The starting design is an 85-residue minibinder that lays two helices against a ribosomal protein eL8/eL30/eS12/Gadd45 domain-containing protein from Halolactibacillus alkaliphilus.

Target sequence: MSNEQKILNLVGLATRARCAVFGEDQILKTIRNKEAKLVLLASDIGANTGKTLTDKSIYYGIPCRTFVEEAQLSQAVGKSRRVAVAITDAGFAKKMLSLLD

Starting binder: GSGSSESDEEIEYEILKIIKRIIEEFLISLMENFRELRKNGGSDASRREDEKKAVKLIYFLIELDDLLEKLEEELEEEEKRKEEQ

Co-folded model of the target and the binder:
């Protein structure tokens, strides 16, 4: 199993554990209040949304990484049109970062 | 079943999948219960110590889940090699 698929499985688990936040506005809120511990971006995220999330993550000191396409991210969480996710649990974030870096 | 070693390994693989699912359900429940305790509890030193223990347990269960996934992969690969001759 690739690291990308392992991360997707962890995103699915984090979502079931209610440690994943979706939607640009909701993700921005978790960045500002420091609840976000990791922001993951789909590789095909729109340029404006991707820049907004990246810039705000950097400003508030939140790790931000790009990995898989939207289709794979959406499938991992059983939804559609998911281009980004904020992970709000430090344990999940730490494990995902170890697989990304 | 047919009574072959293939059948025994399929049973082992299925058992690991069940165990992994149980661990994941426990992790989800633990995080939910911990979240409720944060909402309702006071803020004394005993609670901060319990929170640290809960965070360590959550991290441990995430690593255990990853280990179980690797074991499932090893058994699946071993079964395929035996079938390929």

On the binder's first helix, L27, I28 and M31 cover a largely nonpolar patch around target L13, A17, C19 and F92, while E24 and E32 form salt bridges with target R16 and R18. The second helix reaches from target G91 and K95 to M1 and N9.

All structures and outcomes here are computed predictions, untested by experiment. Each trial mutates the running best binder, and only improvements carry forward.

## Trial 1: L27→A/E32→Y/E63→Y

Predicted affinity falls sharply. Alanine shortens the side chain resting on target L13, and the tyrosines remove charges paired with target R18 and K95. No reliable pose emerges, and any of these losses could be responsible.

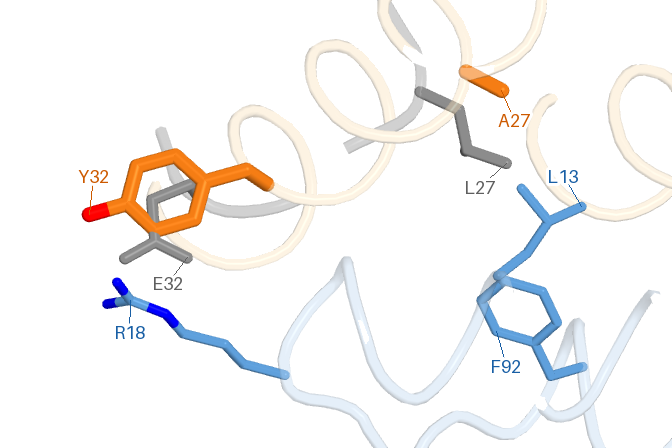
L27→A/E32→Y near target L13, R18 and F92, with old side chains gray, new ones orange and target residues blue. The close-ups each come from a single predicted structure, whose polar contacts are dashed; the text goes by what most predictions agree on, which may be fewer bonds.

## Trial 2: D65→N/D66→N

This pair is predicted to bind far worse. On the second helix, D65 grazes target L13 and D66 pairs with target K95. Asparagine keeps their size, so lost charge may explain why the binder no longer docks convincingly.

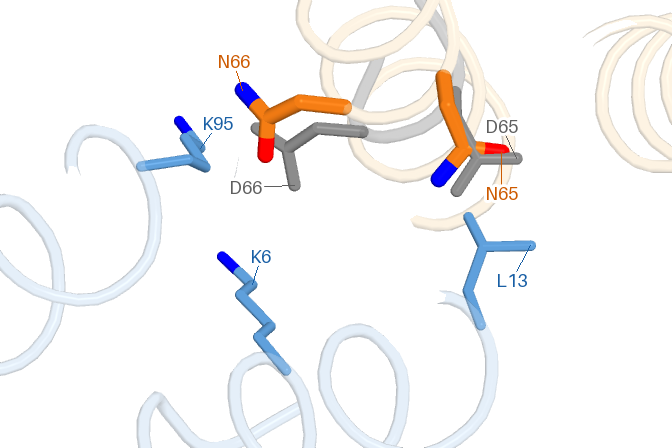
D65→N/D66→N near target K6, L13 and K95.

## Trial 3: E32→D/K70→R/E73→Q

Predicted affinity holds about level. The shorter D32 still bridges to target R18, and Q73 still rests on target M1. Position 70 trades a glancing touch on target K6 for a place near the similarly charged target K95. The preserved contacts probably account for the tolerance.

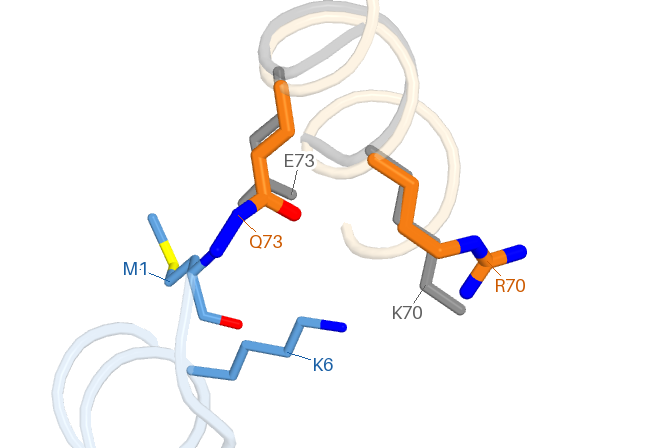
K70→R/E73→Q beside target M1 and K6.

## Trial 4: Y59→F/E69→A/E73→Q

The modelled interface deteriorates badly, leaving the pose uncertain. Y59, against target G91, loses its hydroxyl, and alanine cannot reproduce E69's hydrogen bond to target N9. Since trial 3 tolerates Q73, those two mutations are the likelier causes.

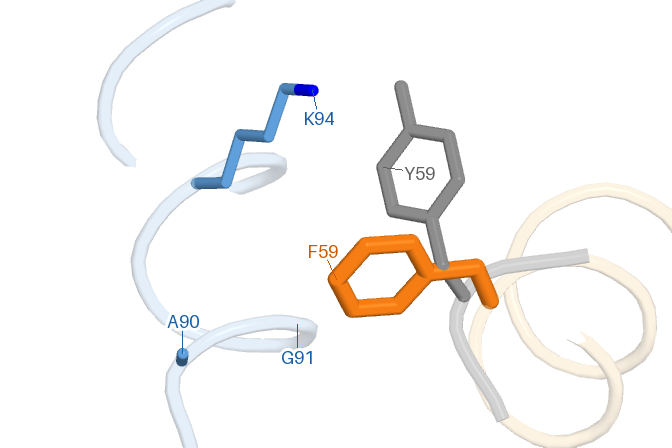
Y59→F beside target A90, G91 and K94.

## Trial 5: L27→I

Predicted affinity rises, giving a new running best. This first-helix position switches its contact from target L13 to F92, and binder M31 picks up target A17. Isoleucine branches closer to the backbone than leucine, a shape that apparently suits the nonpolar patch.

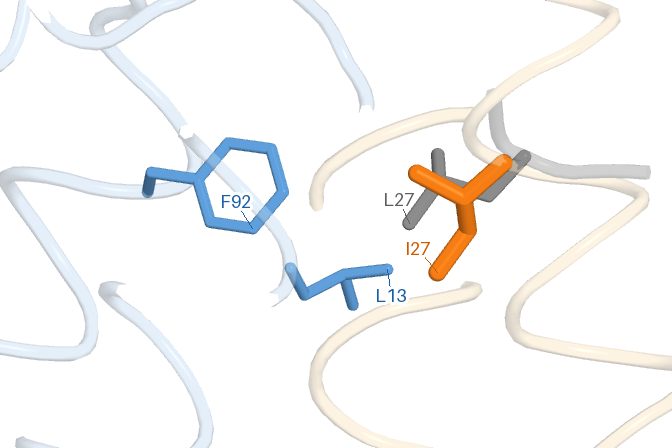
L27→I with target L13 and F92.

## Trial 6: E24→D/E25→D/E32→R

The variant underperforms heavily in silico and finds no dependable pose. In the running best, E24 and E25 both pair with target R16, which shorter aspartates may struggle to reach. R32 also puts a positive charge where an acid meets target R18, inviting repulsion.

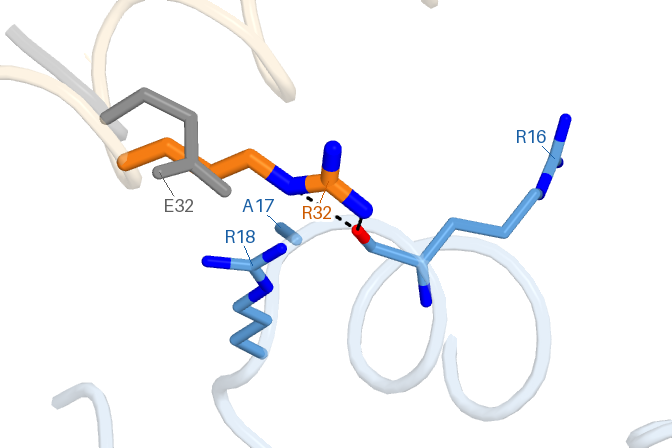
E32→R near target R16, A17 and R18.

## Trial 7: E24→A/E32→D/E73→P

Predicted affinity falls steeply, and the binder's placement becomes unclear. Alanine removes the side chain that lies on target L13 and pairs with target R16. Proline replaces a hydrogen-bond partner of the target M1 backbone and may distort the second helix. D32, tolerated earlier, is less suspect.

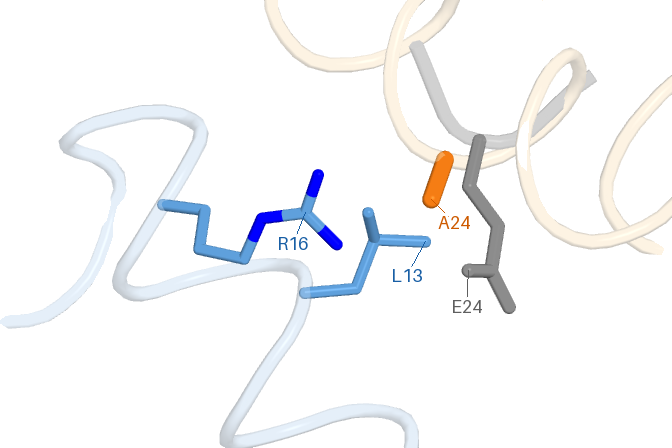
E24→A near target L13 and R16, with the variant laid onto the earlier pose.

## Trial 8: R35→Y/I58→V

The binder is predicted to bind much worse. R35 hydrogen-bonds to the backbone of target A17 and R18, despite the nearby positive charge, and tyrosine is unlikely to copy that arrangement. I58 only brushes target D89, but without a trustworthy pose its shortening cannot be dismissed.

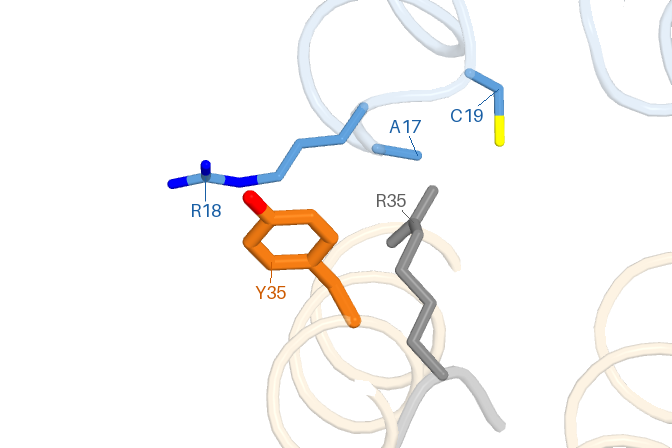
R35→Y beside target A17, R18 and C19.

## Trial 9: D50→Y/E69→H

The modelled interface improves, and both second-helix mutations are kept. Y50, like the aspartate before it, makes no lasting contact, and H69 stays on target M1. However, the pose shifts: I27 gains target L13, and I58 gains target G91 and F92, while Y59 and I62 leave that glycine. The benefit may lie in this repacking, though neither mutation can claim it alone.

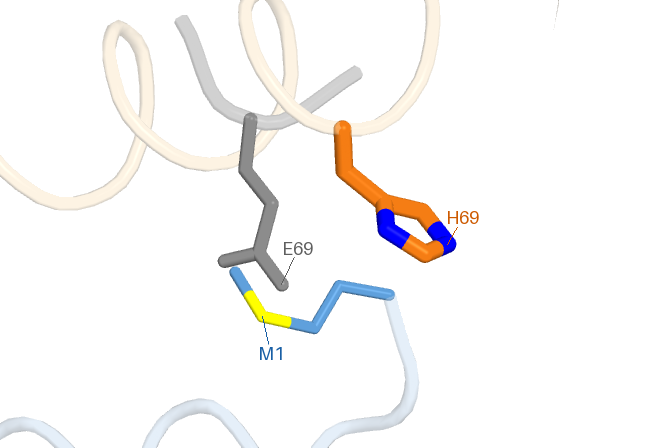
E69→H beside target M1, with the old binder laid onto the new pose.

## Trial 10: I23→T/I58→L/D65→M

Predicted affinity falls. L58 retains target G91 and F92 but loses target L10 and K95. M65 gives up aspartate's contact with target M1 and hydrogen bond to target N9, and salt bridges to target R16 and K6 disappear elsewhere. Position 23 stays off the interface, so any effect there is presumably indirect.

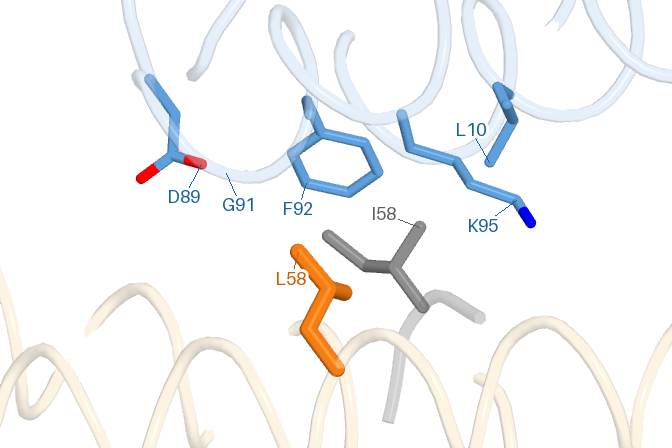
I58→L among target L10, G91, F92 and K95.

## Trial 11: A54→L/Y59→N/D65→M

This combination outperforms the running best in silico and replaces it. L54 reaches target G91 and F92, plausibly filling space that alanine leaves empty. N59 exchanges packing on target K95 for a hydrogen bond to it. M65, disengaged in trial 10, now lies along target M1, K6 and N9, suggesting that its role depends on its neighbours.

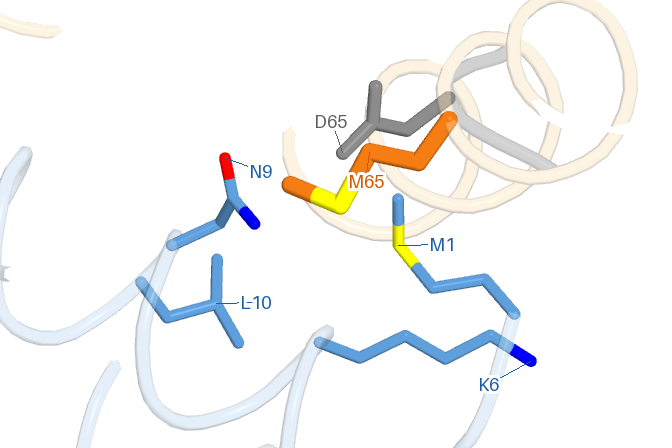
D65→M among target M1, K6, N9 and L10.

## Trial 12: E25→Y/M31→F/D66→E

The modelled interface deteriorates severely, with no credible docking. Flexible M31 nestles among target A17, C19, D89 and F92, where a rigid ring may not fit. Y25 also removes a charge paired with target R16, while E66 lengthens the acid facing target K6.

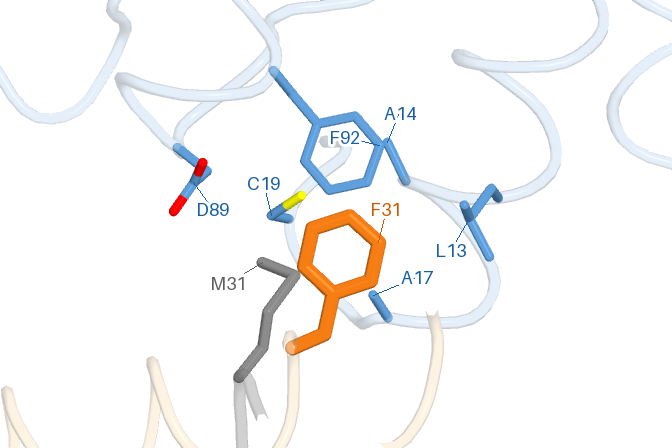
M31→F among target A17, C19, D89 and F92, with the variant laid onto the earlier pose.

## Trial 13: I19→A/E51→Q/I58→L

The design is predicted to bind better, so all three carry forward. Position 19 remains away from the target, and Q51 now skims target A90. L58 keeps target F92 and K95 but releases target L10, which binder I62 takes up. L58 also appears in the losing trial 10, so leucine alone is no clear explanation.

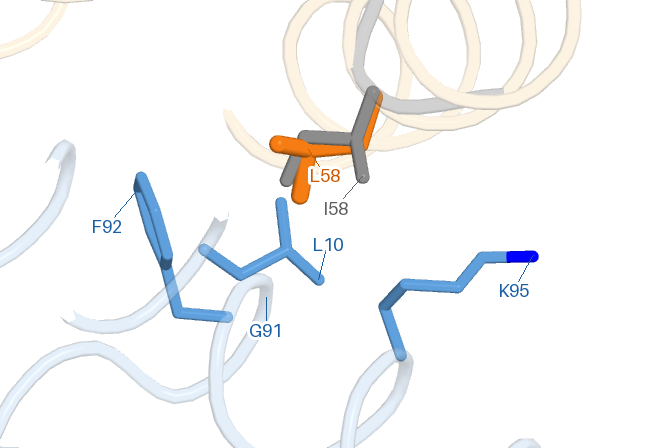
I58→L with target L10, G91, F92 and K95.

## Trial 14: Y13→R

Predicted affinity falls a long way. Neither side chain at this first-helix position holds a target contact, yet I27, M31 and L54 lose touch with target F92, D89 and G91, respectively. The contacts do not explain how the effect travels.

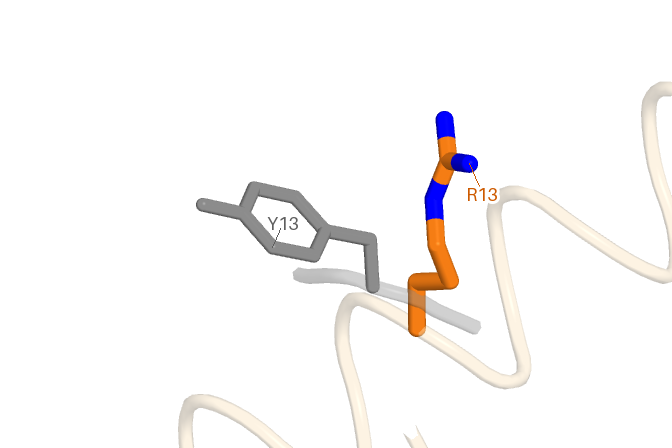
Y13→R on the binder, with no target residue close enough to draw.

## Trial 15: D8→E/D66→Q

The variant performs about equally in silico and is set aside. Position 8 stays clear of the target. Q66 loses the salt bridge to target K6 but still leans on that lysine, suggesting that this charge is dispensable in the current pose.

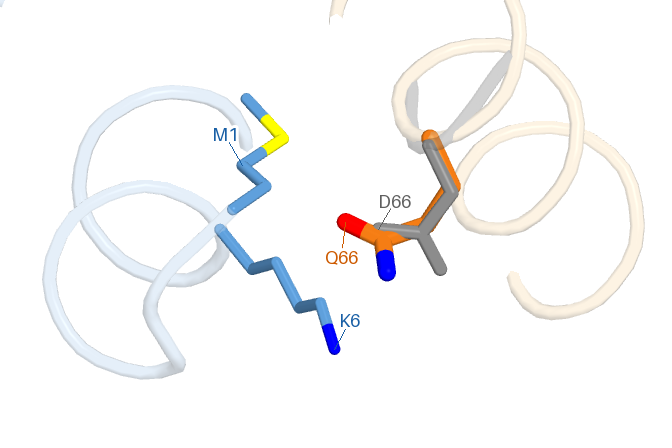
D66→Q beside target M1 and K6.

## Trial 16: I62→L

With this one mutation, the binder is predicted to bind far worse. I62 sits on target K6 and L10, whereas L62 meets target K95 in a shifted pose. Binder L54 comes off target G91 and F92, and new salt bridges from E63 and D66 to target K95 apparently cannot compensate. The two residues are isomers, which points to shape.

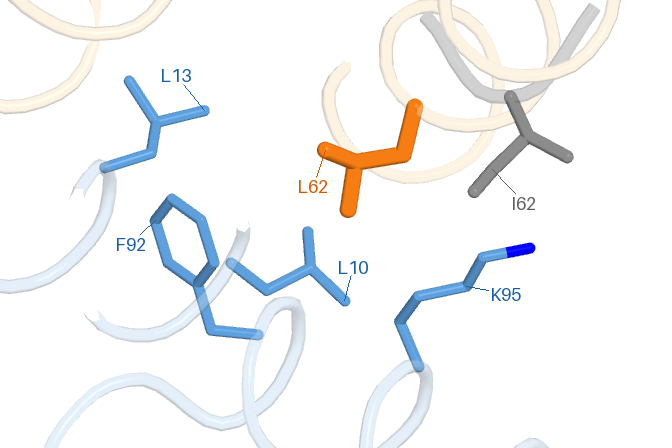
I62→L near target L10, L13, F92 and K95, with the old binder laid onto the new pose.

## Trial 17: M31→A/N40→K

The modelled interface deteriorates greatly. A31 keeps target F92 but loses target A17, C19 and D89, and binder L54 loses its packing too. Position 40 has no stable contact either way, so the gap left by methionine is the likelier cause, though it is not tested alone.

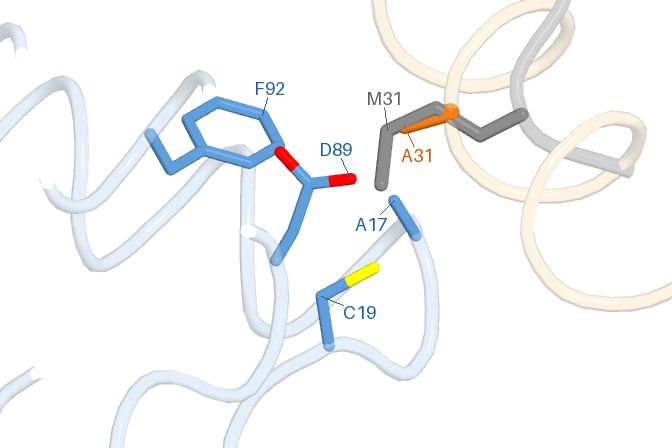
M31→A among target A17, C19, D89 and F92.

## Trial 18: I28→F/E32→N/L54→E

These mutations underperform by a wide margin in silico. F28 loses target L13, and N32 forfeits the salt bridge to target R18. E54 swaps packing on target G91 and F92 for a negative charge near target D89. Each could contribute.

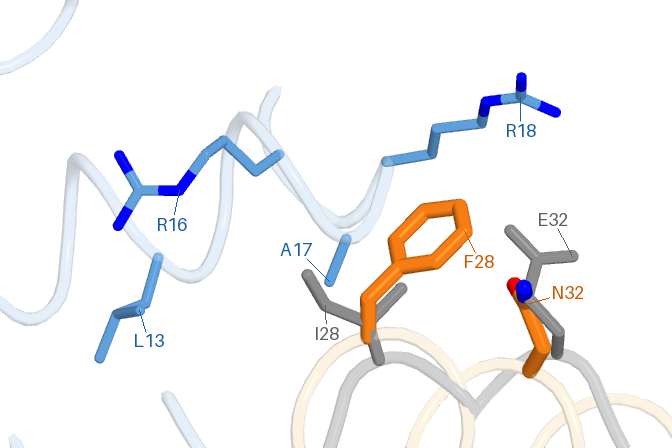
I28→F/E32→N near target L13, R16, A17 and R18.

## Trial 19: I62→V/L68→V

Predicted affinity is essentially unchanged, and the running best stays. V62 keeps target K6 and trades target L10 for K95, while binder M65 covers the vacated leucine. Position 68 remains outside the interface. Valine shares isoleucine's early branching, which may be why it is tolerated where leucine is not.

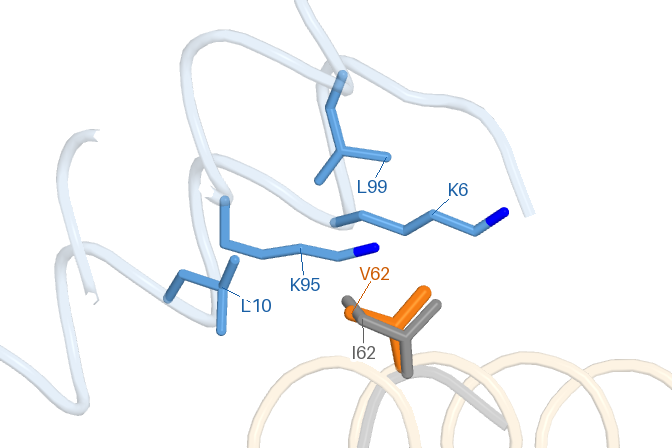
I62→V among target K6, L10, K95 and L99.

## What the predictions favor

The best design comes from trial 13 and is predicted to bind far better than the start. It carries I19→A/L27→I/D50→Y/E51→Q/A54→L/I58→L/Y59→N/D65→M/E69→H, and in its confidently modelled interface Y50 hydrogen-bonds to target D89.

Final binder: GSGSSESDEEIEYEILKIAKRIIEEFIISLMENFRELRKNGGSDASRREYQKKLVKLLNFLIELMDLLHKLEEELEEEEKRKEEQ

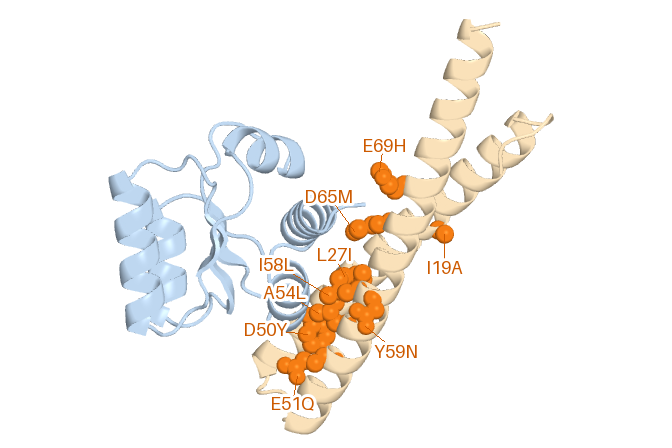
The final complex, with the target pale blue, the binder pale orange and mutated side chains as orange spheres.

The predictions favor a closely fitted aliphatic centre. Binder I27, I28 and M31 cover the patch around target L13, A17 and F92, while L54, L58, I62 and M65 extend the packing from target G91 to M1. Single mutations support isoleucine over leucine at both 27 and 62, and valine appears acceptable at 62.

Around that centre, they favor acids at binder positions 24, 25 and 32 facing target R16 and R18, and arginine at 35 for backbone hydrogen bonds. N59 offers target K95 a polar partner, and position 66 accepts aspartate or glutamine beside target K6.

The changes to avoid, judged mostly from combined mutations, are shrinking M31, putting aromatic rings at 28 or 31, removing the first helix's interface charges and placing an acid at 54. Even positions away from the target deserve care, as the large predicted cost of Y13→R shows.